# Reading a minibinder's interface with an HxlR-type protein

The target, a bacterial HTH hxlR-type domain-containing protein: MKQSTPLPGRPVRGSHTGRPIMALLDLLGRRWVLRVLWELRDGSAPTFRQLQQRCGGVSSSVLTERLRELGEADLVEHTGEGYVLTGQGTALLGRLAPLDAWAADWHPKATRD

The starting design, a 68-residue minibinder: SPFSFEEFLFALVNRLRAFAERDLGYEFGYNDPEADREVEEFLASLSPEAREGFYELARELKAILAAQ

A model of the two together, with the target as the first chain:
């Protein structure tokens, strides 16, 4: 049985709260979801096959399911030419991107000036 | 680098998912043993210093999740 896409306001099984952060964790923790979002960040609108090649190793059936889930979450859409992030998908990556800069500057024995 | 920021995020999110299941009582319906293995491999690939920082960040985010 196909599991419903985790969306804000939908209960997570075993809990009746619809906390948006838990739906986000459920979705982003699914294999290939973050990879797809990441591979779409440049706005190049890859076709299904091009996106599959960028992800490296994902099966067509899994990628189809990930794209369905991301579409239902309003993070990815198909424009007739290819797959792109929605405004919501772009905003999500924008909130995650500062962690990349933080990690690049991070070091356990901080260089002090 | 051999790993990307996406792999870092995936590992972080999956540690938070495990915490939410184990300690906060959530049941996520998705289950992928390969994801667990990928996270373990990512963490093993980090220097000891980077791994310590990853766990520090994860601990802080877990505290935020527990407070809500």
């Amino acid at each position: 049985m196909k599991q419903s896409t985790p969306l804000p306001g939908r209960p997570v099984r075993g809990s009746h709260t619809g906390r948006p952060i838990m739906a986000l964790l459920d979705l982003l923790g699914r294999r290939w979801v973050l990879r797809v979002l990441w591979e779409l960040r440049d706005g190049s609108a890859p076709t299904f096959r091009q996106l599959q090649q960028r992800c490296g190793g994902v099966s067509s059936s899994v990628l189809t399911e990930r794209l369905r889930e991301l579409g239902e979450a309003d993070l990815v859409e198909h424009t007739g030419e290819g797959y792109v992030l929605t405004g919501q998908g772009t905003a999500l990556l924008g909130r995650l991107a500062p962690l990349d800069a933080w990690a690049a500057d991070w070091h356990p024995k901080a260089t002090r000036d | 680098s051999p790993f990307s920021f996406e792999e870092f995020l995936f590992a972080l999110v999956n540690r938070l998912r495990a915490f939410a299941e184990r300690d906060l009582g959530y049941e996520f319906g998705y289950n992928d043993p390969e994801a667990d293995r990928e996270v373990e491999e990512f963490l093993a690939s980090l220097s000891p210093e980077a791994r310590e920082g990853f766990y520090e960040l994860a601990r802080e985010l877990k505290a935020i999740l527990a407070a809500q």

The target's site is mostly helical. It offers nonpolar surface at Ile21, Met22, Leu25, Leu28, Leu34, Trp38, Leu96, Leu99 and Trp102, alongside charged residues such as Arg19, Asp26, Arg31 and Arg35. All structures and outcomes here come from computation rather than laboratory measurement. Each variant is made from, and compared with, the reference: the best design so far.

## The helices and the connecting loop

Problem: The binder receives tyrosine in place of Glu38 in helix 2 and tryptophan in place of Leu65 in helix 3. What happens?

Solution: The modelled interaction gets much weaker, with no reliable placement of the binder. In the reference, Glu38 forms a salt bridge with target Arg31, and Leu65 rests against target Ile21 and Leu25. Lost charge pairing, an oversized ring or both could be responsible.

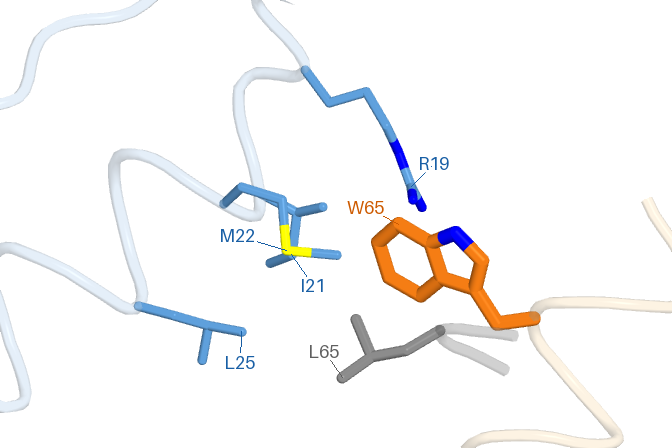
Tryptophan (orange) in place of Leu65 (gray), laid onto the earlier design's pose, with target Arg19, Ile21, Met22 and Leu25 in blue. In every panel, a dashed line is a polar contact in that particular model; the discussion ignores those that don't recur across predictions.

Problem: What follows from tryptophan in place of Tyr26, in the loop after helix 1, and valine in place of Leu65?

Solution: The modelled interface deteriorates. Trp26 keeps target Met22 but trades Val12 and Ser15 for Ile21. The shorter Val65 only grazes target Leu25, and binder Asn14 loses its hydrogen bond to target Gly29. Either change may disturb the fit.

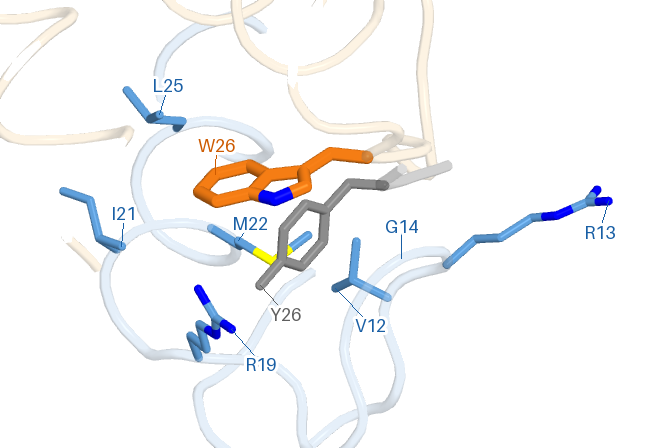
Tryptophan in place of Tyr26, near target Val12, Ile21 and Met22.

Problem: How does the binder fare with tryptophan in place of Glu6 in helix 1 and glutamate in place of Ala50 in helix 3?

Solution: The pair is predicted to be advantageous and is carried forward. Trp6 lies against target Arg35 and Trp38, giving up the salt bridge to Arg35 and contact with Leu34. Glu50 leans on target Trp106, which alanine scarcely reaches. Broader packing at either position may outweigh the lost salt bridge.

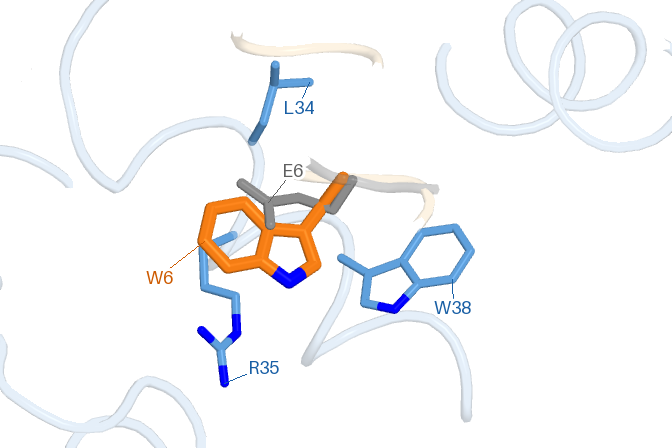
Tryptophan in place of Glu6, beside target Leu34, Arg35 and Trp38.

Problem: Helix 1 takes glutamate in place of Phe10 and tyrosine in place of Leu16. What is the effect?

Solution: This is predicted to be severely damaging, and no dependable binding arrangement emerges. Phe10 ordinarily covers target Gly29, Arg31 and Leu34, while Leu16 meets target Leu25. A charge and a larger, more polar ring plausibly suit these packing roles poorly.

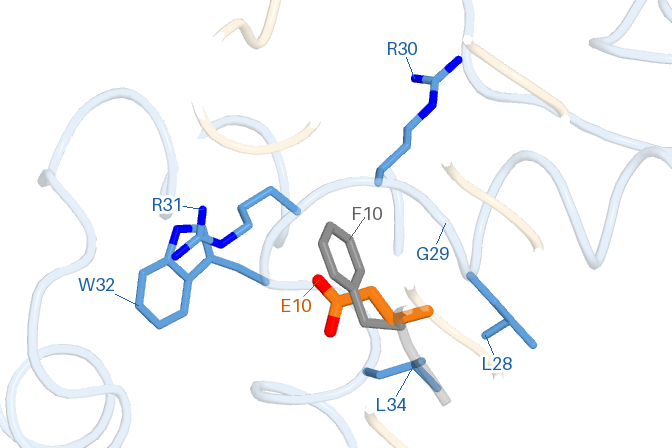
Glutamate in place of Phe10, near target Gly29, Arg31 and Leu34.

Problem: What about arginine in place of Ala35 in helix 2, with phenylalanine in place of Leu65?

Solution: The modelled interface deteriorates sharply, leaving the binder's position uncertain. Ala35 sits at the edge of target Arg31, so arginine might be repelled. Phenylalanine may also be too bulky for leucine's niche among target Ile21, Met22 and Leu25.

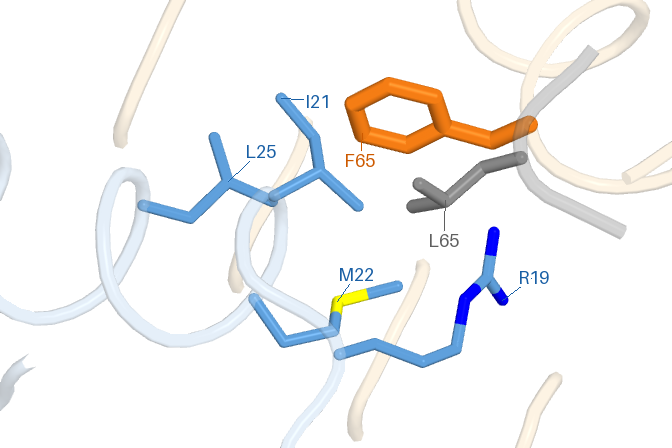
Phenylalanine in place of Leu65, with target Arg19, Ile21, Met22 and Leu25.

Problem: A variant has histidine in place of Asn14 in helix 1 and isoleucine in place of Tyr26. How does it compare?

Solution: Its modelled interaction is far weaker. His14 lacks asparagine's hydrogen bond to the backbone of target Gly29, and binder Val13 loses target Leu25. Ile26 keeps target Ser15 and Met22 and adds Val12. The missing bond is a plausible cause, though removing the tyrosine ring may also matter.

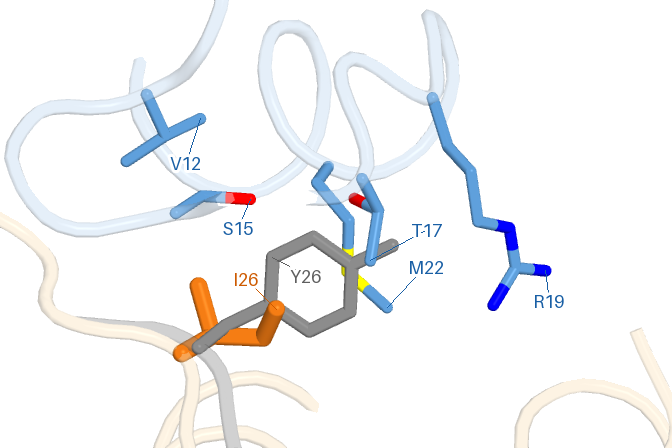
Isoleucine in place of Tyr26, near target Val12, Ser15 and Met22.

## The outer positions and the contact with target Gly29

Problem: What comes of arginine in place of Glu41 in helix 2 and aspartate in place of Tyr55 in helix 3?

Solution: The modelled interface improves, and this variant becomes the reference. Neither position touches the target consistently, before or after, and binder Phe28 loses contact with target Leu25. The contacts do not explain the gain.

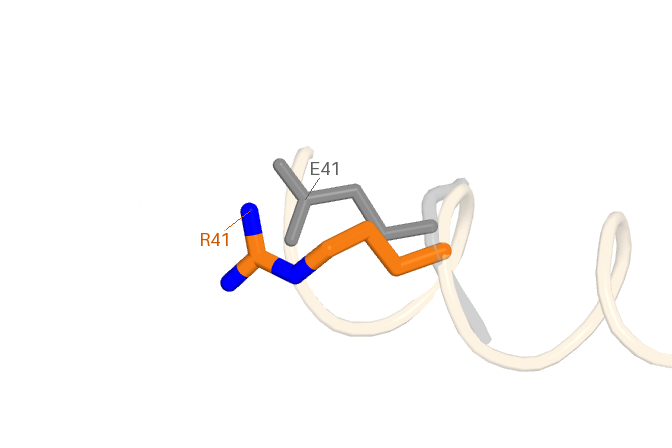
Arginine in place of Glu41, with no target residue close enough to draw.

Problem: Now the binder has glutamine in place of Asn14 and, in helix 3, glutamine in place of Glu60. What results?

Solution: The modelled interaction gets stronger, and both changes are kept. Gln14 preserves the hydrogen bond to target Gly29, while position 60 has no lasting target contact. Binder Arg17 and Phe28 gain contacts with target Leu25, and binder Asp32 with target Arg31, though others disappear, including binder Glu27's backbone bond to target Arg13. The longer amide may let its neighbours settle differently, but its effect is not isolated.

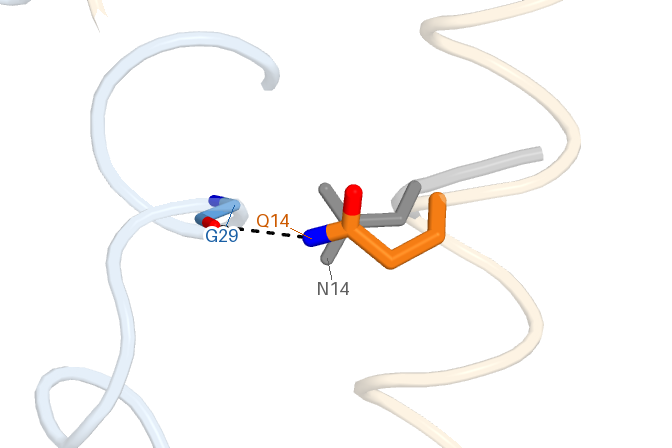
Glutamine in place of Asn14, beside target Gly29.

## The binder's N-terminal end and the patch around target Trp38

Problem: What happens with alanine in place of Trp6 and, in the connecting loop, glutamate in place of binder Gly29?

Solution: The pair is predicted to be highly damaging. Ala6 still touches target Arg35 and Trp38 but offers much less surface. Glu29 loses glycine's faint contact with target Asp26, and binder Leu9 loses target Leu99. Reduced packing or a less flexible loop could each contribute.

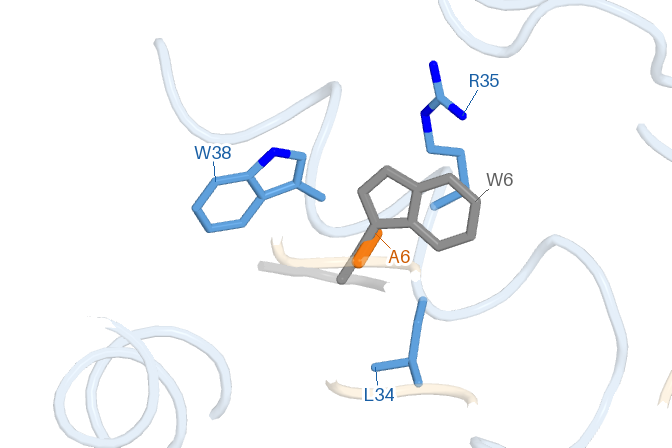
Alanine in place of Trp6, facing target Leu34, Arg35 and Trp38.

Problem: How does asparagine in place of Phe3, just before helix 1, combine with lysine in place of Trp6?

Solution: The modelled interaction weakens greatly. Lys6 retains contact with target Arg35 and Trp38 but brings positive charge close to that arginine, suggesting repulsion. Position 3 has no persistent target contact in either form, although an indirect effect remains possible.

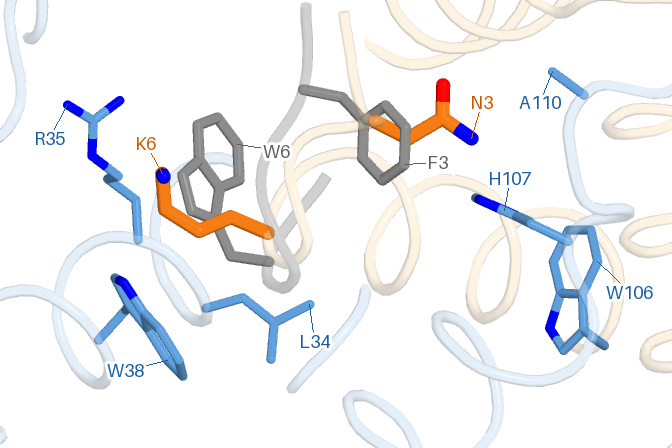
Lysine in place of Trp6 and asparagine in place of Phe3, with target Arg35, Trp38 and Trp106.

Problem: Suppose the binder has glutamate in place of Trp6 and aspartate in place of Glu50. What follows?

Solution: The modelled interface deteriorates markedly. Glu6 touches target Leu34, Arg35 and Trp38 without recovering the starting salt bridge. The shorter Asp50 loses target His107 and merely brushes Lys109. Both changes may reduce useful packing.

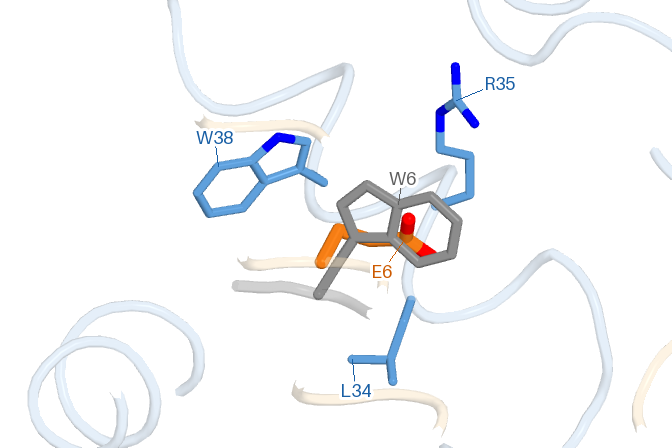
Glutamate in place of Trp6, near target Leu34, Arg35 and Trp38.

Problem: What is the effect of leucine in place of both Phe3 and, in helix 2, Phe42?

Solution: The modelled interaction gets weaker. Position 3 still lacks a steady partner, and position 42 loses only a marginal contact with target Trp106. Yet binder Phe10 loses target Gly29 and Arg31, and binder Glu34 also loses that arginine. The replaced rings may help support the binder's shape.

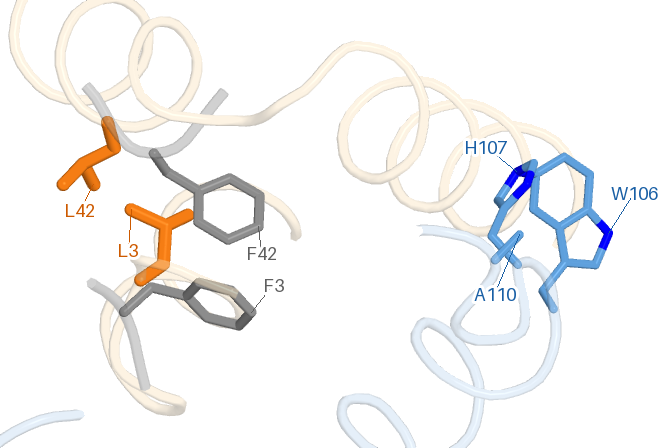
Leucine in place of Phe3 and Phe42, with target Trp106, His107 and Ala110.

Problem: Glutamate in place of Trp6 now comes with aspartate in place of Tyr30 in the connecting loop. How does this fare?

Solution: The combination is predicted to be damaging. Glu6 again forms no salt bridge. Tyr30 lies against target Arg30 and hydrogen-bonds to the backbone of target Arg31, whereas Asp30 only skims the surface. Binder Asp32 and Ala35 also lose that Arg31 contact. A complementary charge may be no substitute for tyrosine's reach.

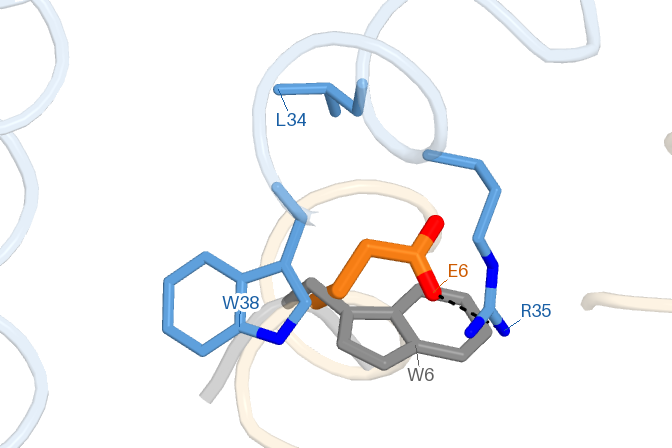
Glutamate in place of Trp6, alongside target Leu34, Arg35 and Trp38.

Problem: Helix 1 receives isoleucine in place of Phe5 and tyrosine in place of Leu12. What happens?

Solution: The modelled interface deteriorates. Ile5 keeps target Trp38 and Asp100 but no longer reaches Leu99, and Tyr12 loses a slight contact with that same leucine. Binder Phe8 also parts from target Ala103. Thinner coverage of this nonpolar patch is a likely explanation.

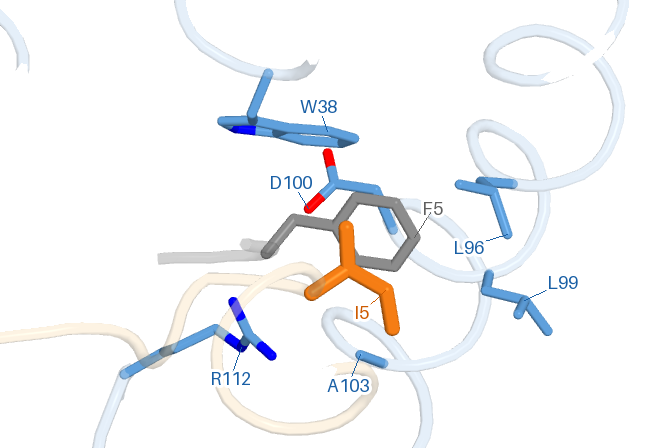
Isoleucine in place of Phe5, near target Trp38, Leu99 and Asp100.

Problem: What results from valine in place of Trp6 and isoleucine in place of Leu65?

Solution: The pair is predicted to be tolerated, with essentially no change, so the reference stays. Val6 contacts target Leu34 as well as Arg35 and Trp38. Ile65 keeps its backbone hydrogen bond to target Arg19 but loses Ile21 and Met22, while binder Asp32 gains a salt bridge with target Arg31. Gains and losses may balance.

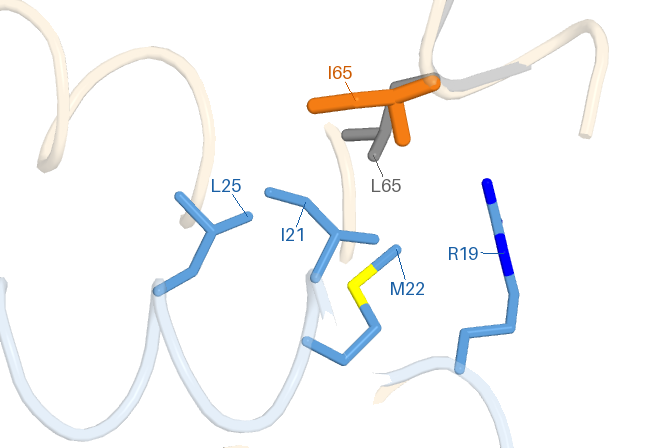
Isoleucine in place of Leu65, with target Arg19, Ile21, Met22 and Leu25.

## The loop beside target Met22

Problem: How does the binder respond to glutamine in place of the terminal Ser1 and arginine in place of Tyr26?

Solution: The modelled interaction becomes much weaker, and the binder shifts. Arg26 still touches target Met22 but approaches the like-charged target Arg19. Binder Arg17 loses its salt bridge with target Asp26 and its hydrogen bonds to the target backbone. Position 1 makes no lasting contact either way, so repulsion at position 26 seems the likelier cause.

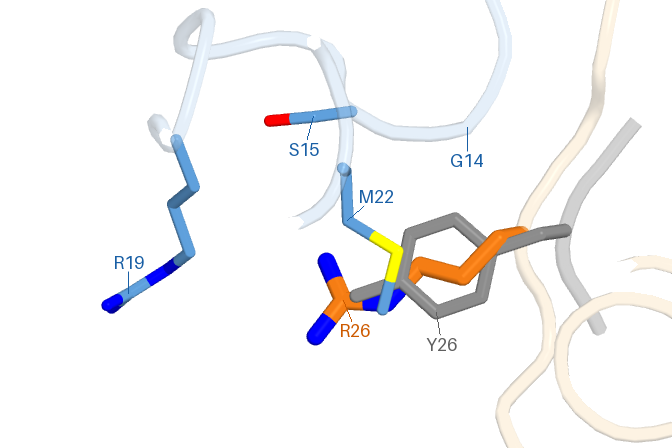
Arginine in place of Tyr26, near target Ser15, Arg19 and Met22.

Problem: What about threonine in place of Tyr26 with glutamate in place of Ala35?

Solution: This is predicted to be very damaging, and the binder cannot be placed reliably. Threonine may be too small to cover target Met22 as tyrosine does. Glutamate, despite its complementary charge, may not fit where Ala35 meets target Arg31. The two effects cannot be separated.

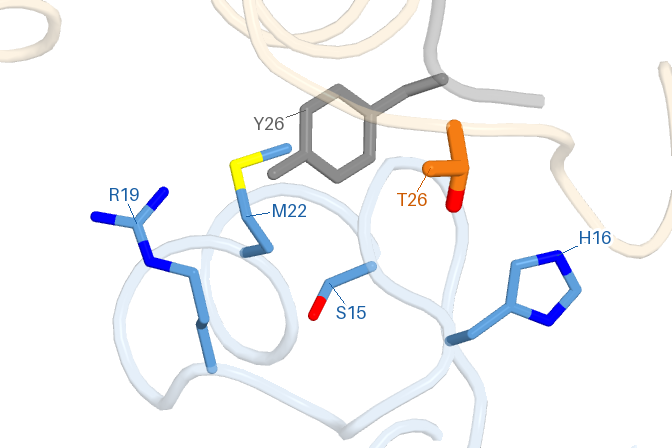
Threonine in place of Tyr26, with target Ser15, His16, Arg19 and Met22.

## The whole interface

The best design overall: SPFSFWEFLFALVQRLRAFAERDLGYEFGYNDPEADREVERFLASLSPEEREGFDELARQLKAILAAQ

It differs from the start at Trp6, Gln14, Arg41, Glu50, Asp55 and Gln60. Its modelled interaction is far stronger, and its interface is confidently predicted.

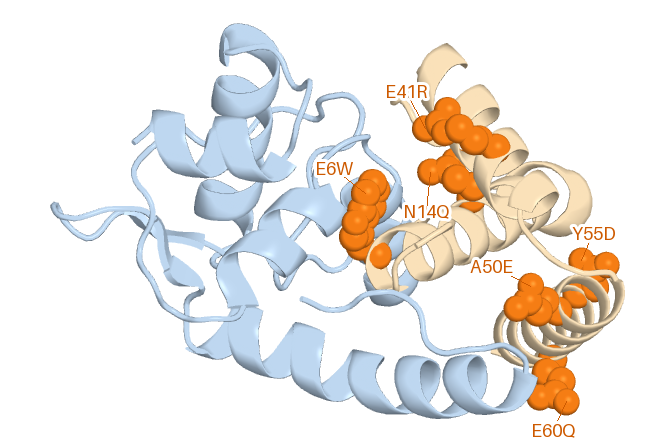
The final complex, with the target in pale blue, the binder in pale orange and the side chains that differ from the start as orange spheres.

The predictions favor a binder whose first helix lays Phe5, Phe8, Leu9, Phe10, Val13 and Leu16 across the target's nonpolar surface. Position 6 suits a hydrophobic side chain against target Arg35 and Trp38: tryptophan, or valine in the pairing tried. Polar anchors complete the site, with an amide at position 14 bonding to target Gly29, binder Arg17 pairing with target Asp26, and binder Glu38 pairing with target Arg31.

They also favor tyrosines at binder positions 26 and 30, against target Met22 and Arg30 respectively, glutamate at 50, and leucine or isoleucine at 65. Binder Arg41 and Asp55 are favored together, for reasons the contacts do not reveal.

Because the changes come in pairs, warnings about single residues are inferences. With that caution, the predictions favor avoiding positive charge near target Arg19, Arg31 and Arg35, large rings at binder position 65, alanine or charged residues at 6, long charged side chains at 35, and the loss of the binder's aromatic rings at 5, 10, 26 and 30.